Designing a minibinder against a bacterial DUF1990 protein

The target was a bacterial DUF1990 domain-containing protein.

Target sequence: METQQALQIKPPNFKTHIFTKEYESPYQESQIWDWLNDPKTFVDNQTWPFRVEFLLNDKQQHEFETGVLTTHHGPLLSLAGQVGEITPHYRDLLYYYGSYVFSFRIVRPFRLEFWTEDNGEKRIVKMQLSSFVAPSFYSIWNWGQNIFWGRFGRWMNRNIKKRIK

Starting minibinder sequence: MEKKKYIIKLPDGSYLVVNRYGQVIPIKKDSPYSPEKVTSSSPAFSPKPYTIEEILEINKDFLEDRGIKVEDLEFIEVE

The two are predicted to dock like this:
Amino acid sequence: METQQALQIKPPNFKTHIFTKEYESPYQESQIWDWLNDPKTFVDNQTWPFRVEFLLNDKQQHEFETGVLTTHHGPLLSLAGQVGEITPHYRDLLYYYGSYVFSFRIVRPFRLEFWTEDNGEKRIVKMQLSSFVAPSFYSIWNWGQNIFWGRFGRWMNRNIKKRIK
Amino acid sequence: MEKKKYIIKLPDGSYLVVNRYGQVIPIKKDSPYSPEKVTSSSPAFSPKPYTIEEILEINKDFLEDRGIKVEDLEFIEVE
């Protein structure tokens, strides 16, 4: 059995950076996954200059499936990707390092994973971002992930609240 | 050399597409979104005209990372 492979290869001298964060959510697991697996969540909630696009089968959209092509744009990073494994409790997103003006050779995010667990009282949403990072940029990358993902939980819960209204 | 819309077929049968944004999009041979199966007008998922030299430069890191030789590539012109 083959494990799911990253779309990227680790360059020589790069370090692997694994960033994991957990978030509590008052919502049901189905409400969380309805939000996470809806392509419009990421398309409609982006602010310029950030942009996310998906290639969906048959012009139908509303569900991710394995193999859906993605593209992500930000001011410093541009990624191509595709949806990997999906289960009722897990979603894998595989990235390839894309082109971008100043840093093609300092960081290569290659995998973003989400999964849920239930601790009996609340749902726990877990994320993991995996990246290959040049040693000189490792601390800056880590600091940036702490800032960005530190705000994600509140944004998620606020958006799920809006969605169910 | 004349700029044309190309996709690249790799020796393992997978594809590379360079979109309108200059992103390299690797696509597995058996993907339901393979260029053999799907056409898209979206700038994110359709090729831009480039010369072969430009395409090779844009994909340089991908090819070098994997040890893929230029002579083993197939360039397929698309509309």

All structures and binding outcomes here came from computer prediction, with nothing measured at the bench.

The first variant combined Tyr21→His, Pro32→Ser, Ser40→Glu and Phe45→Leu, and was expected to be a much weaker binder than the starting design. It could not be placed reliably on the target. In the starting binder, Tyr21 had hydrogen-bonded to target Glu53 and rested against His73, while Phe45, in a loop, had covered the target strand residues Glu53 to Leu55 and Leu69 to Thr71. Ser40 and Pro32 had made little or no contact. Shrinking the two aromatic side chains may have cost packing, but the four changes could not be separated. The starting design remained the current lead.

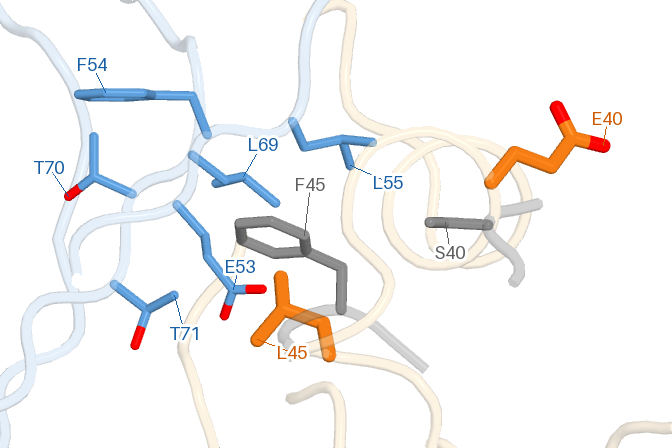
Phe45→Leu and Ser40→Glu overlaid on the earlier pose near target Glu53 to Leu55 and Leu69 to Thr71, with old side chains gray, new ones orange and target residues blue. Throughout, dashed lines are the polar contacts of just the one model drawn; a bond that most other predictions lack is treated as absent in the text.

Together, Tyr21→Lys, Val24→Glu, Pro26→Ala and Ala44→Met were predicted to diminish binding sharply, and were discarded. No dependable pose emerged. Besides Tyr21, this set replaced two residues on the binder's third strand: Val24, which had grazed target Ala80, and Pro26, which had leaned on target Tyr96. Binder Ala44 had sat against target Glu53. New charges or added bulk could each have disturbed the fit.

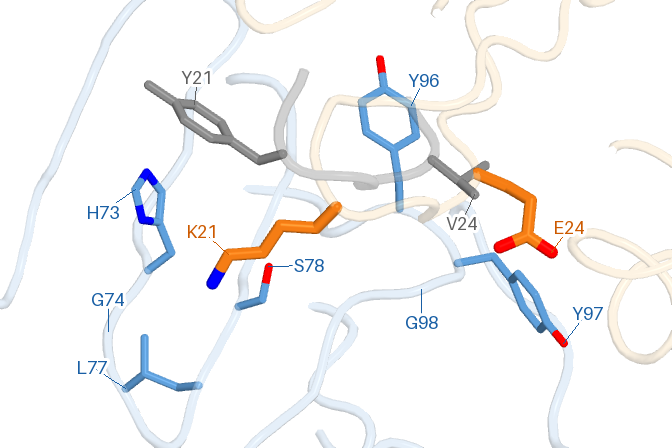
Tyr21→Lys and Val24→Glu, with target His73, Ser78, Tyr96 and Tyr97 among the residues drawn.

Phe62→Tyr, in the binder's first helix, was predicted to be deleterious and was not kept. Neither ring made steady contact with the target. Elsewhere, binder Ile25 gained contact with target Tyr96, but Tyr21 and Ala44 both lost hold of target Glu53. The added hydroxyl therefore seemed to act indirectly, perhaps by shifting how the binder sat.

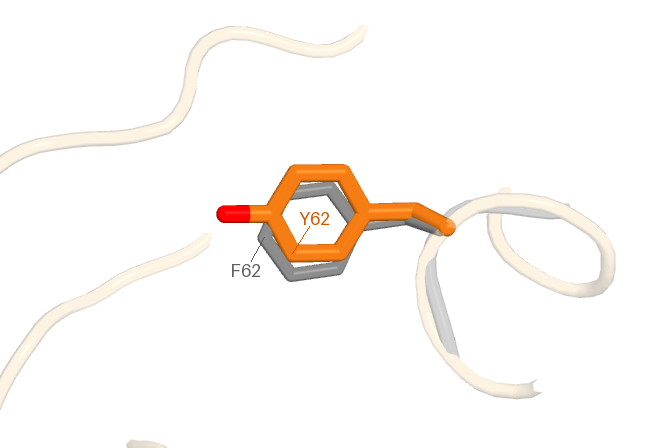
Phe62→Tyr, with the old binder overlaid on the new pose and no target residue near enough to draw.

With Asp65→Ile, the design was expected to be a far weaker binder, so aspartate stayed. This helix residue had formed a salt bridge with target Arg108, and the variant had no reliable pose. Isoleucine can neither balance a positive charge nor accept a side-chain hydrogen bond, which probably explained the loss.

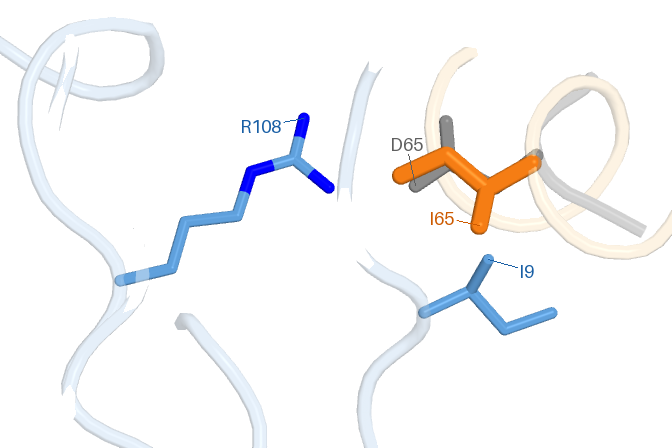
Asp65→Ile overlaid on the earlier pose, beside target Ile9 and Arg108.

Lys28→Glu was predicted to diminish binding and was dropped. The binder's loop lysine had only brushed target Gln82, yet reversing its charge left the docking uncertain. So light a contact did not explain the result, although repulsion from nearby target Glu2 was a possibility.

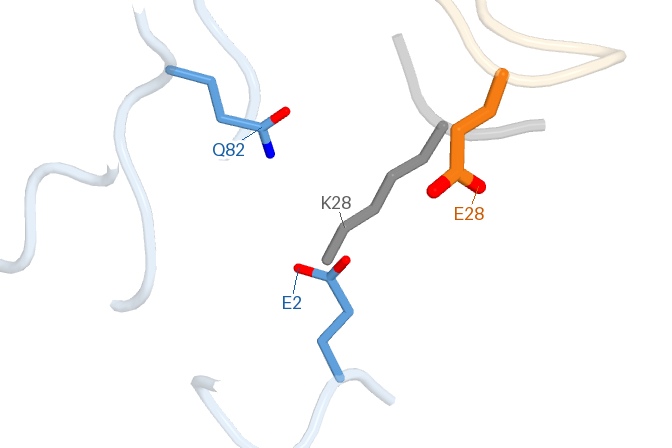
Lys28→Glu with target Glu2 and Gln82.

At the same position, Lys28→Ile was also expected to give a weaker binder than the current lead, and was set aside. Isoleucine made only glancing contact with target Gln82 and Tyr96. Since both an acidic and a hydrophobic replacement fared worse, lysine's positive charge or flexible reach may have been useful.

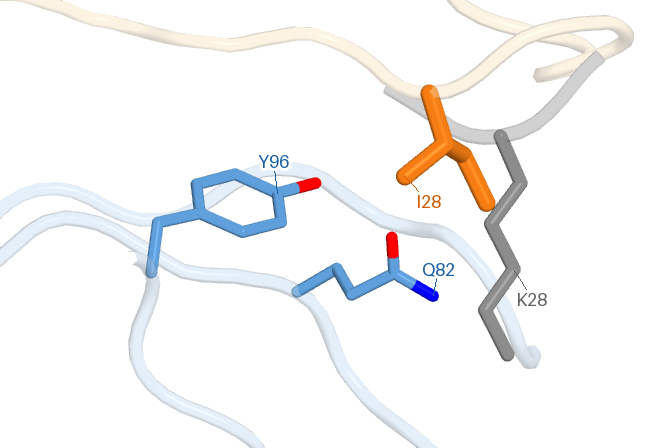
Lys28→Ile with target Gln82 and Tyr96.

The next variant carried Tyr21→Trp, Pro26→Phe, Ile27→Ala and Phe62→Tyr. It was predicted to boost binding and became the current lead. Binder Trp21 kept the contact with target His73 but gave up the hydrogen bond to Glu53, and Ala27 retained little of isoleucine's packing against target Leu69. In exchange, binder Phe26 both packed against target Tyr96 and made a backbone hydrogen bond to it, while Tyr62 now met target Tyr97.

Proline lacks a backbone NH, so replacing it can free a strand to hydrogen-bond, and aromatic rings are good partners for exposed tyrosines. No single change could be credited, however. Phe62→Tyr had been unfavorable alone, which suggested that its effect depended on its neighbors.

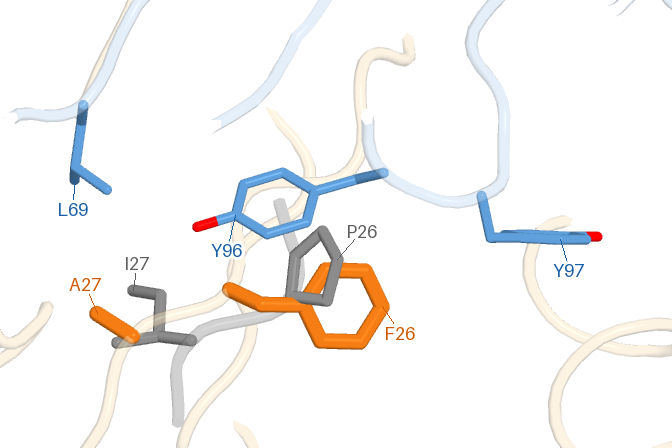
Pro26→Phe and Ile27→Ala with target Leu69, Tyr96 and Tyr97.

Trp21→Ala, Val24→Leu, Tyr33→Trp and Ala44→Arg were jointly predicted to be strongly deleterious, and none was retained. The variant found no convincing placement. In the current lead, Trp21 had rested on target His73, Val24 on Tyr97, and Ala44 on Glu53 and Thr71. The binder's loop residue Tyr33 had lain across target Leu55 to Asn57 and Gly67 to Leu69, with a hydrogen bond to Glu65. Removing one ring while enlarging three other side chains may have opened a gap and caused crowding at once.

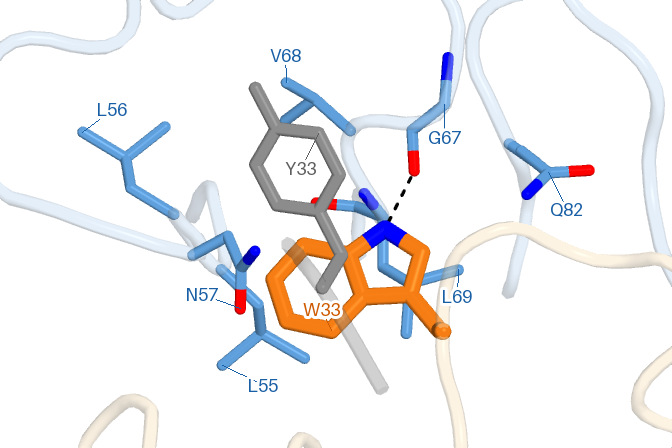
Tyr33→Trp with target Leu55 to Asn57, Gly67 to Leu69 and Gln82.

A much weaker binder was expected from Phe26→Tyr, Phe45→Val, Ile58→Val and Tyr62→His, so the current lead stood. Its contacts gave the only clues, as the new pose was unreliable. Binder Phe26 had engaged target Tyr96, Ile58 had made a backbone hydrogen bond to Tyr97, and Tyr62 had packed against that same tyrosine. Valine was also far too small to cover the surface under Phe45, making it a plausible but unproven cause.

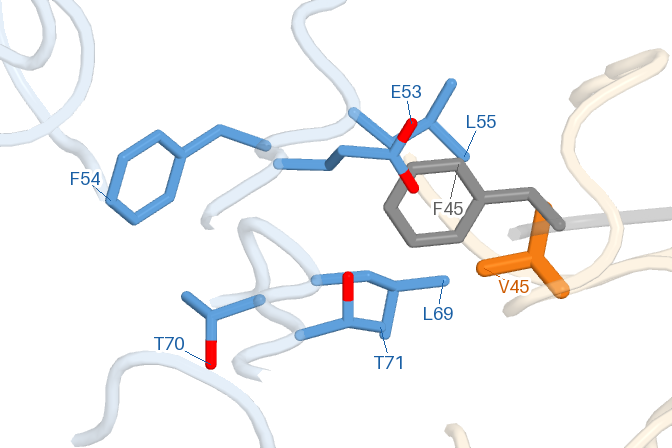
Phe45→Val with target Glu53 to Leu55 and Leu69 to Thr71.

On its own, Phe45→Ile was predicted to diminish binding greatly and was rejected. The binder no longer docked with any certainty. Isoleucine is hydrophobic too, but its compact, branched shape probably could not span the two target strands as the flat ring had. This reading also fitted the earlier variants with leucine and valine there.

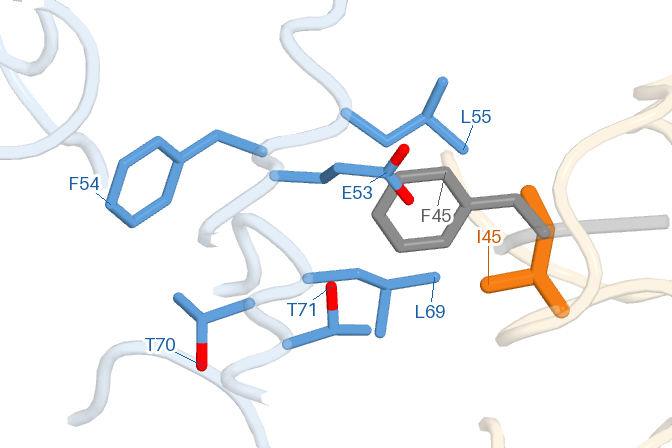
Phe45→Ile with target Glu53 to Leu55 and Leu69 to Thr71.

Next door, Ala44→Glu was predicted to be highly deleterious, and alanine was kept. Its methyl group had tucked against target Glu53 and Thr71, whereas the variant lacked a trustworthy pose. Glutamate would have brought both bulk and a negative charge up to Glu53. Variants containing methionine or arginine here had also fared badly, consistent with limited room.

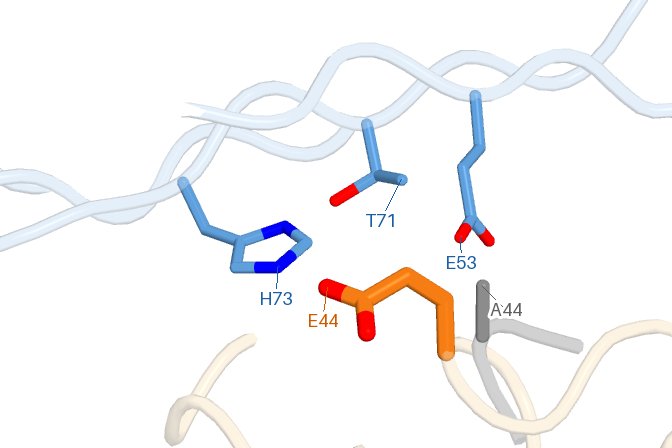
Ala44→Glu with target Glu53, Thr71 and His73.

The reversal Tyr62→Phe was expected to make a weaker binder and was not adopted. The ring still packed against target Tyr97. Binder Gln23 gained contact with target Ala80, and Asp65 replaced Arg66 against target Ile9, but these shifts did not clearly explain the decline. The comparison did show that the hydroxyl, unfavorable in the starting design, was favored in this setting.

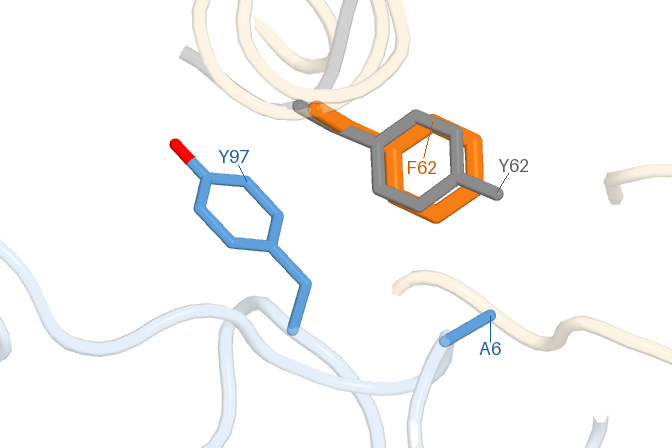
Tyr62→Phe with target Ala6 and Tyr97.

Val24→Met was predicted to be beneficial, and this variant became the current lead. Like valine, methionine packed against target Tyr97 from the binder's third strand. The gains appeared in the helix, where binder Asp65 now packed against and hydrogen-bonded to Tyr97, and Arg66 hydrogen-bonded to the backbone of target Gln4. The longer, flexible side chain may have fitted the tyrosine ring better and let the helix settle against the target.

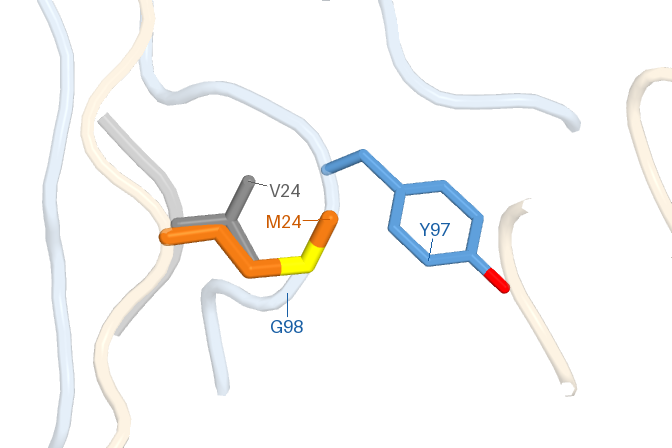
Val24→Met with target Tyr97 and Gly98.

The combination of Leu10→Arg, Lys29→Phe, Ala44→Ser and Tyr62→Ala was expected to be a far weaker binder and went no further. Its position on the target was unresolved. In the current lead, Tyr62 had packed against target Gln5 and Tyr97 and hydrogen-bonded to the Gln5 backbone, offering a possible reason for the value of its hydroxyl. Alanine could supply neither ring nor hydroxyl. Binder Ala44 had touched target Thr71, Leu10 had skimmed Gln5, and Lys29 had no steady partner, though any of these changes might have contributed.

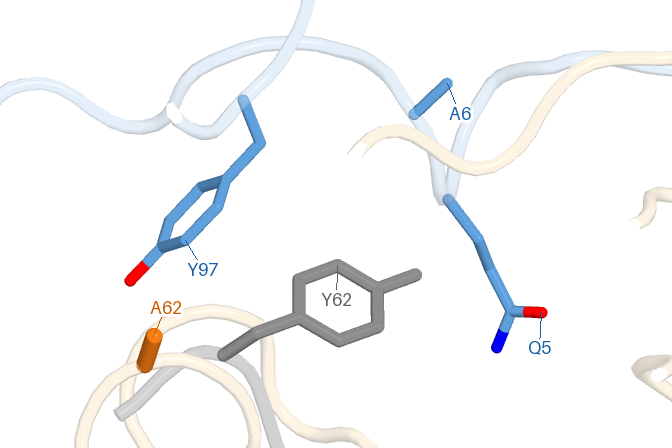
Tyr62→Ala overlaid on the earlier pose, with target Gln5, Ala6 and Tyr97.

Pro11→Leu, Phe26→Leu, Tyr33→Trp and Arg66→Tyr were predicted to diminish binding severely, leaving the current lead in place. Again there was no credible pose. Binder Pro11 had rested on target Gln5, Phe26 on Ala6, Tyr96 and Tyr97, and Tyr33 on the patch around Leu55. Binder Arg66 had hydrogen-bonded to the backbone of target Gln4, Gln5 and Leu7, a network that tyrosine's lone hydroxyl was unlikely to reproduce. The loss could not be assigned to one change.

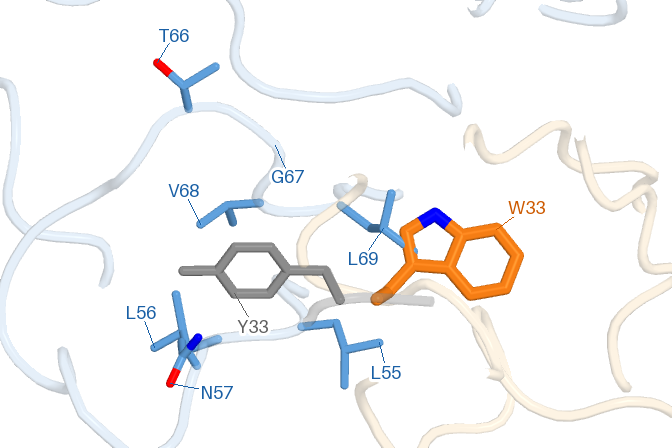
Tyr33→Trp overlaid on the earlier pose, with target Leu55 to Asn57 and Thr66 to Leu69.

Tyr33→Leu alone was predicted to be strongly deleterious and was discarded. Where tyrosine had spread over target Leu55 to Asn57 and Gly67 to Leu69, leucine only just reached Leu55. More contacts disappeared elsewhere: binder Asp12 lost its hydrogen bond to the target Gln5 backbone, Phe26 left Tyr97, and Val38 left Leu55. The ring thus seemed to anchor the wider interface. Both tryptophan-containing variants had also fared poorly, so size alone might not suffice.

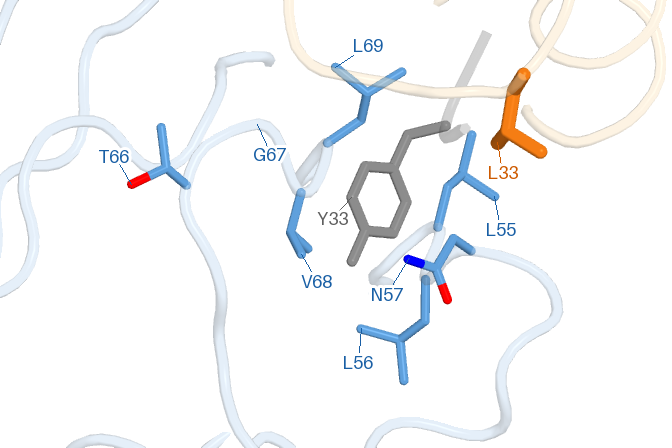
Tyr33→Leu with target Leu55 to Asn57 and Thr66 to Leu69.

A variant with Asp12→Ala, Phe26→Ile, Phe45→Ile and Asp61→Leu was expected to be a much weaker binder and was not taken forward. It could not be docked convincingly. Binder Asp12 had hydrogen-bonded to target Gln5, Asp61 had formed a salt bridge with target Arg105, and both phenylalanines had provided broad packing. Phe45→Ile had already been damaging by itself, so little could be learned about the other three changes.

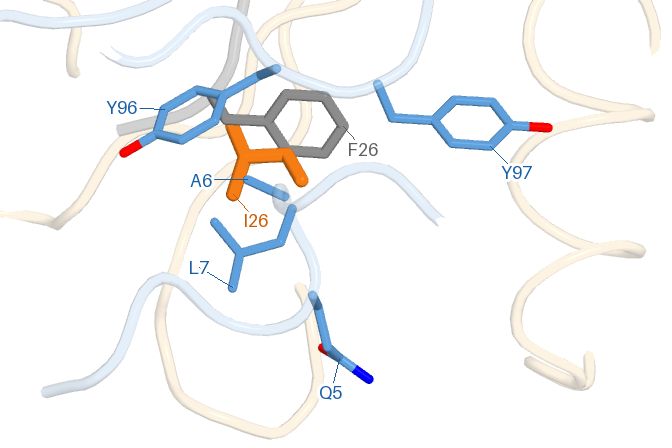
Phe26→Ile overlaid on the earlier pose, with target Gln5 to Leu7, Tyr96 and Tyr97.

The best design overall carried Tyr21→Trp, Val24→Met, Pro26→Phe, Ile27→Ala and Phe62→Tyr. It was expected to be a much stronger binder than the starting design, and its interface was predicted with confidence.

Final sequence: MEKKKYIIKLPDGSYLVVNRWGQMIFAKKDSPYSPEKVTSSSPAFSPKPYTIEEILEINKDYLEDRGIKVEDLEFIEVE

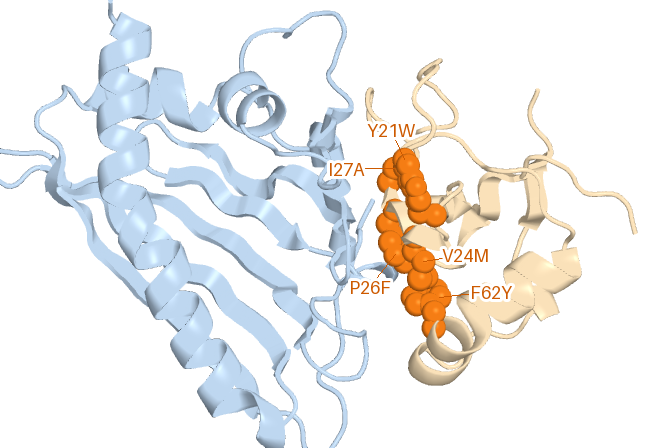
The final complex, with the target pale blue, the binder pale orange and the side chains that differ from the start shown as orange spheres.

For this target, the predictions favored two aromatic anchors on the binder's loops: Phe45 across target Glu53 to Leu55 and Leu69 to Thr71, and Tyr33 across Leu55 to Asn57 and Gly67 to Leu69. Around target Tyr96 and Tyr97 they favored flexible Met24 and aromatic Phe26 and Tyr62, with Trp21 on target His73. Phe26 and Trp21 were gained only as part of a group, and Tyr62 was favored only in that group's company.

Polar binder residues completed the modelled interface. Asp12, Tyr62 and Arg66 hydrogen-bonded to the backbone near the target's N-terminus, Gln23 to target Ser78 and Leu79, Ser42 to Glu53, and Asp65 to Tyr97, while Asp61 paired with target Arg105. The predictions argued against aliphatic replacements for either anchor, a large or acidic residue at binder position 44, isoleucine in place of Asp65, and glutamate or isoleucine in place of Lys28.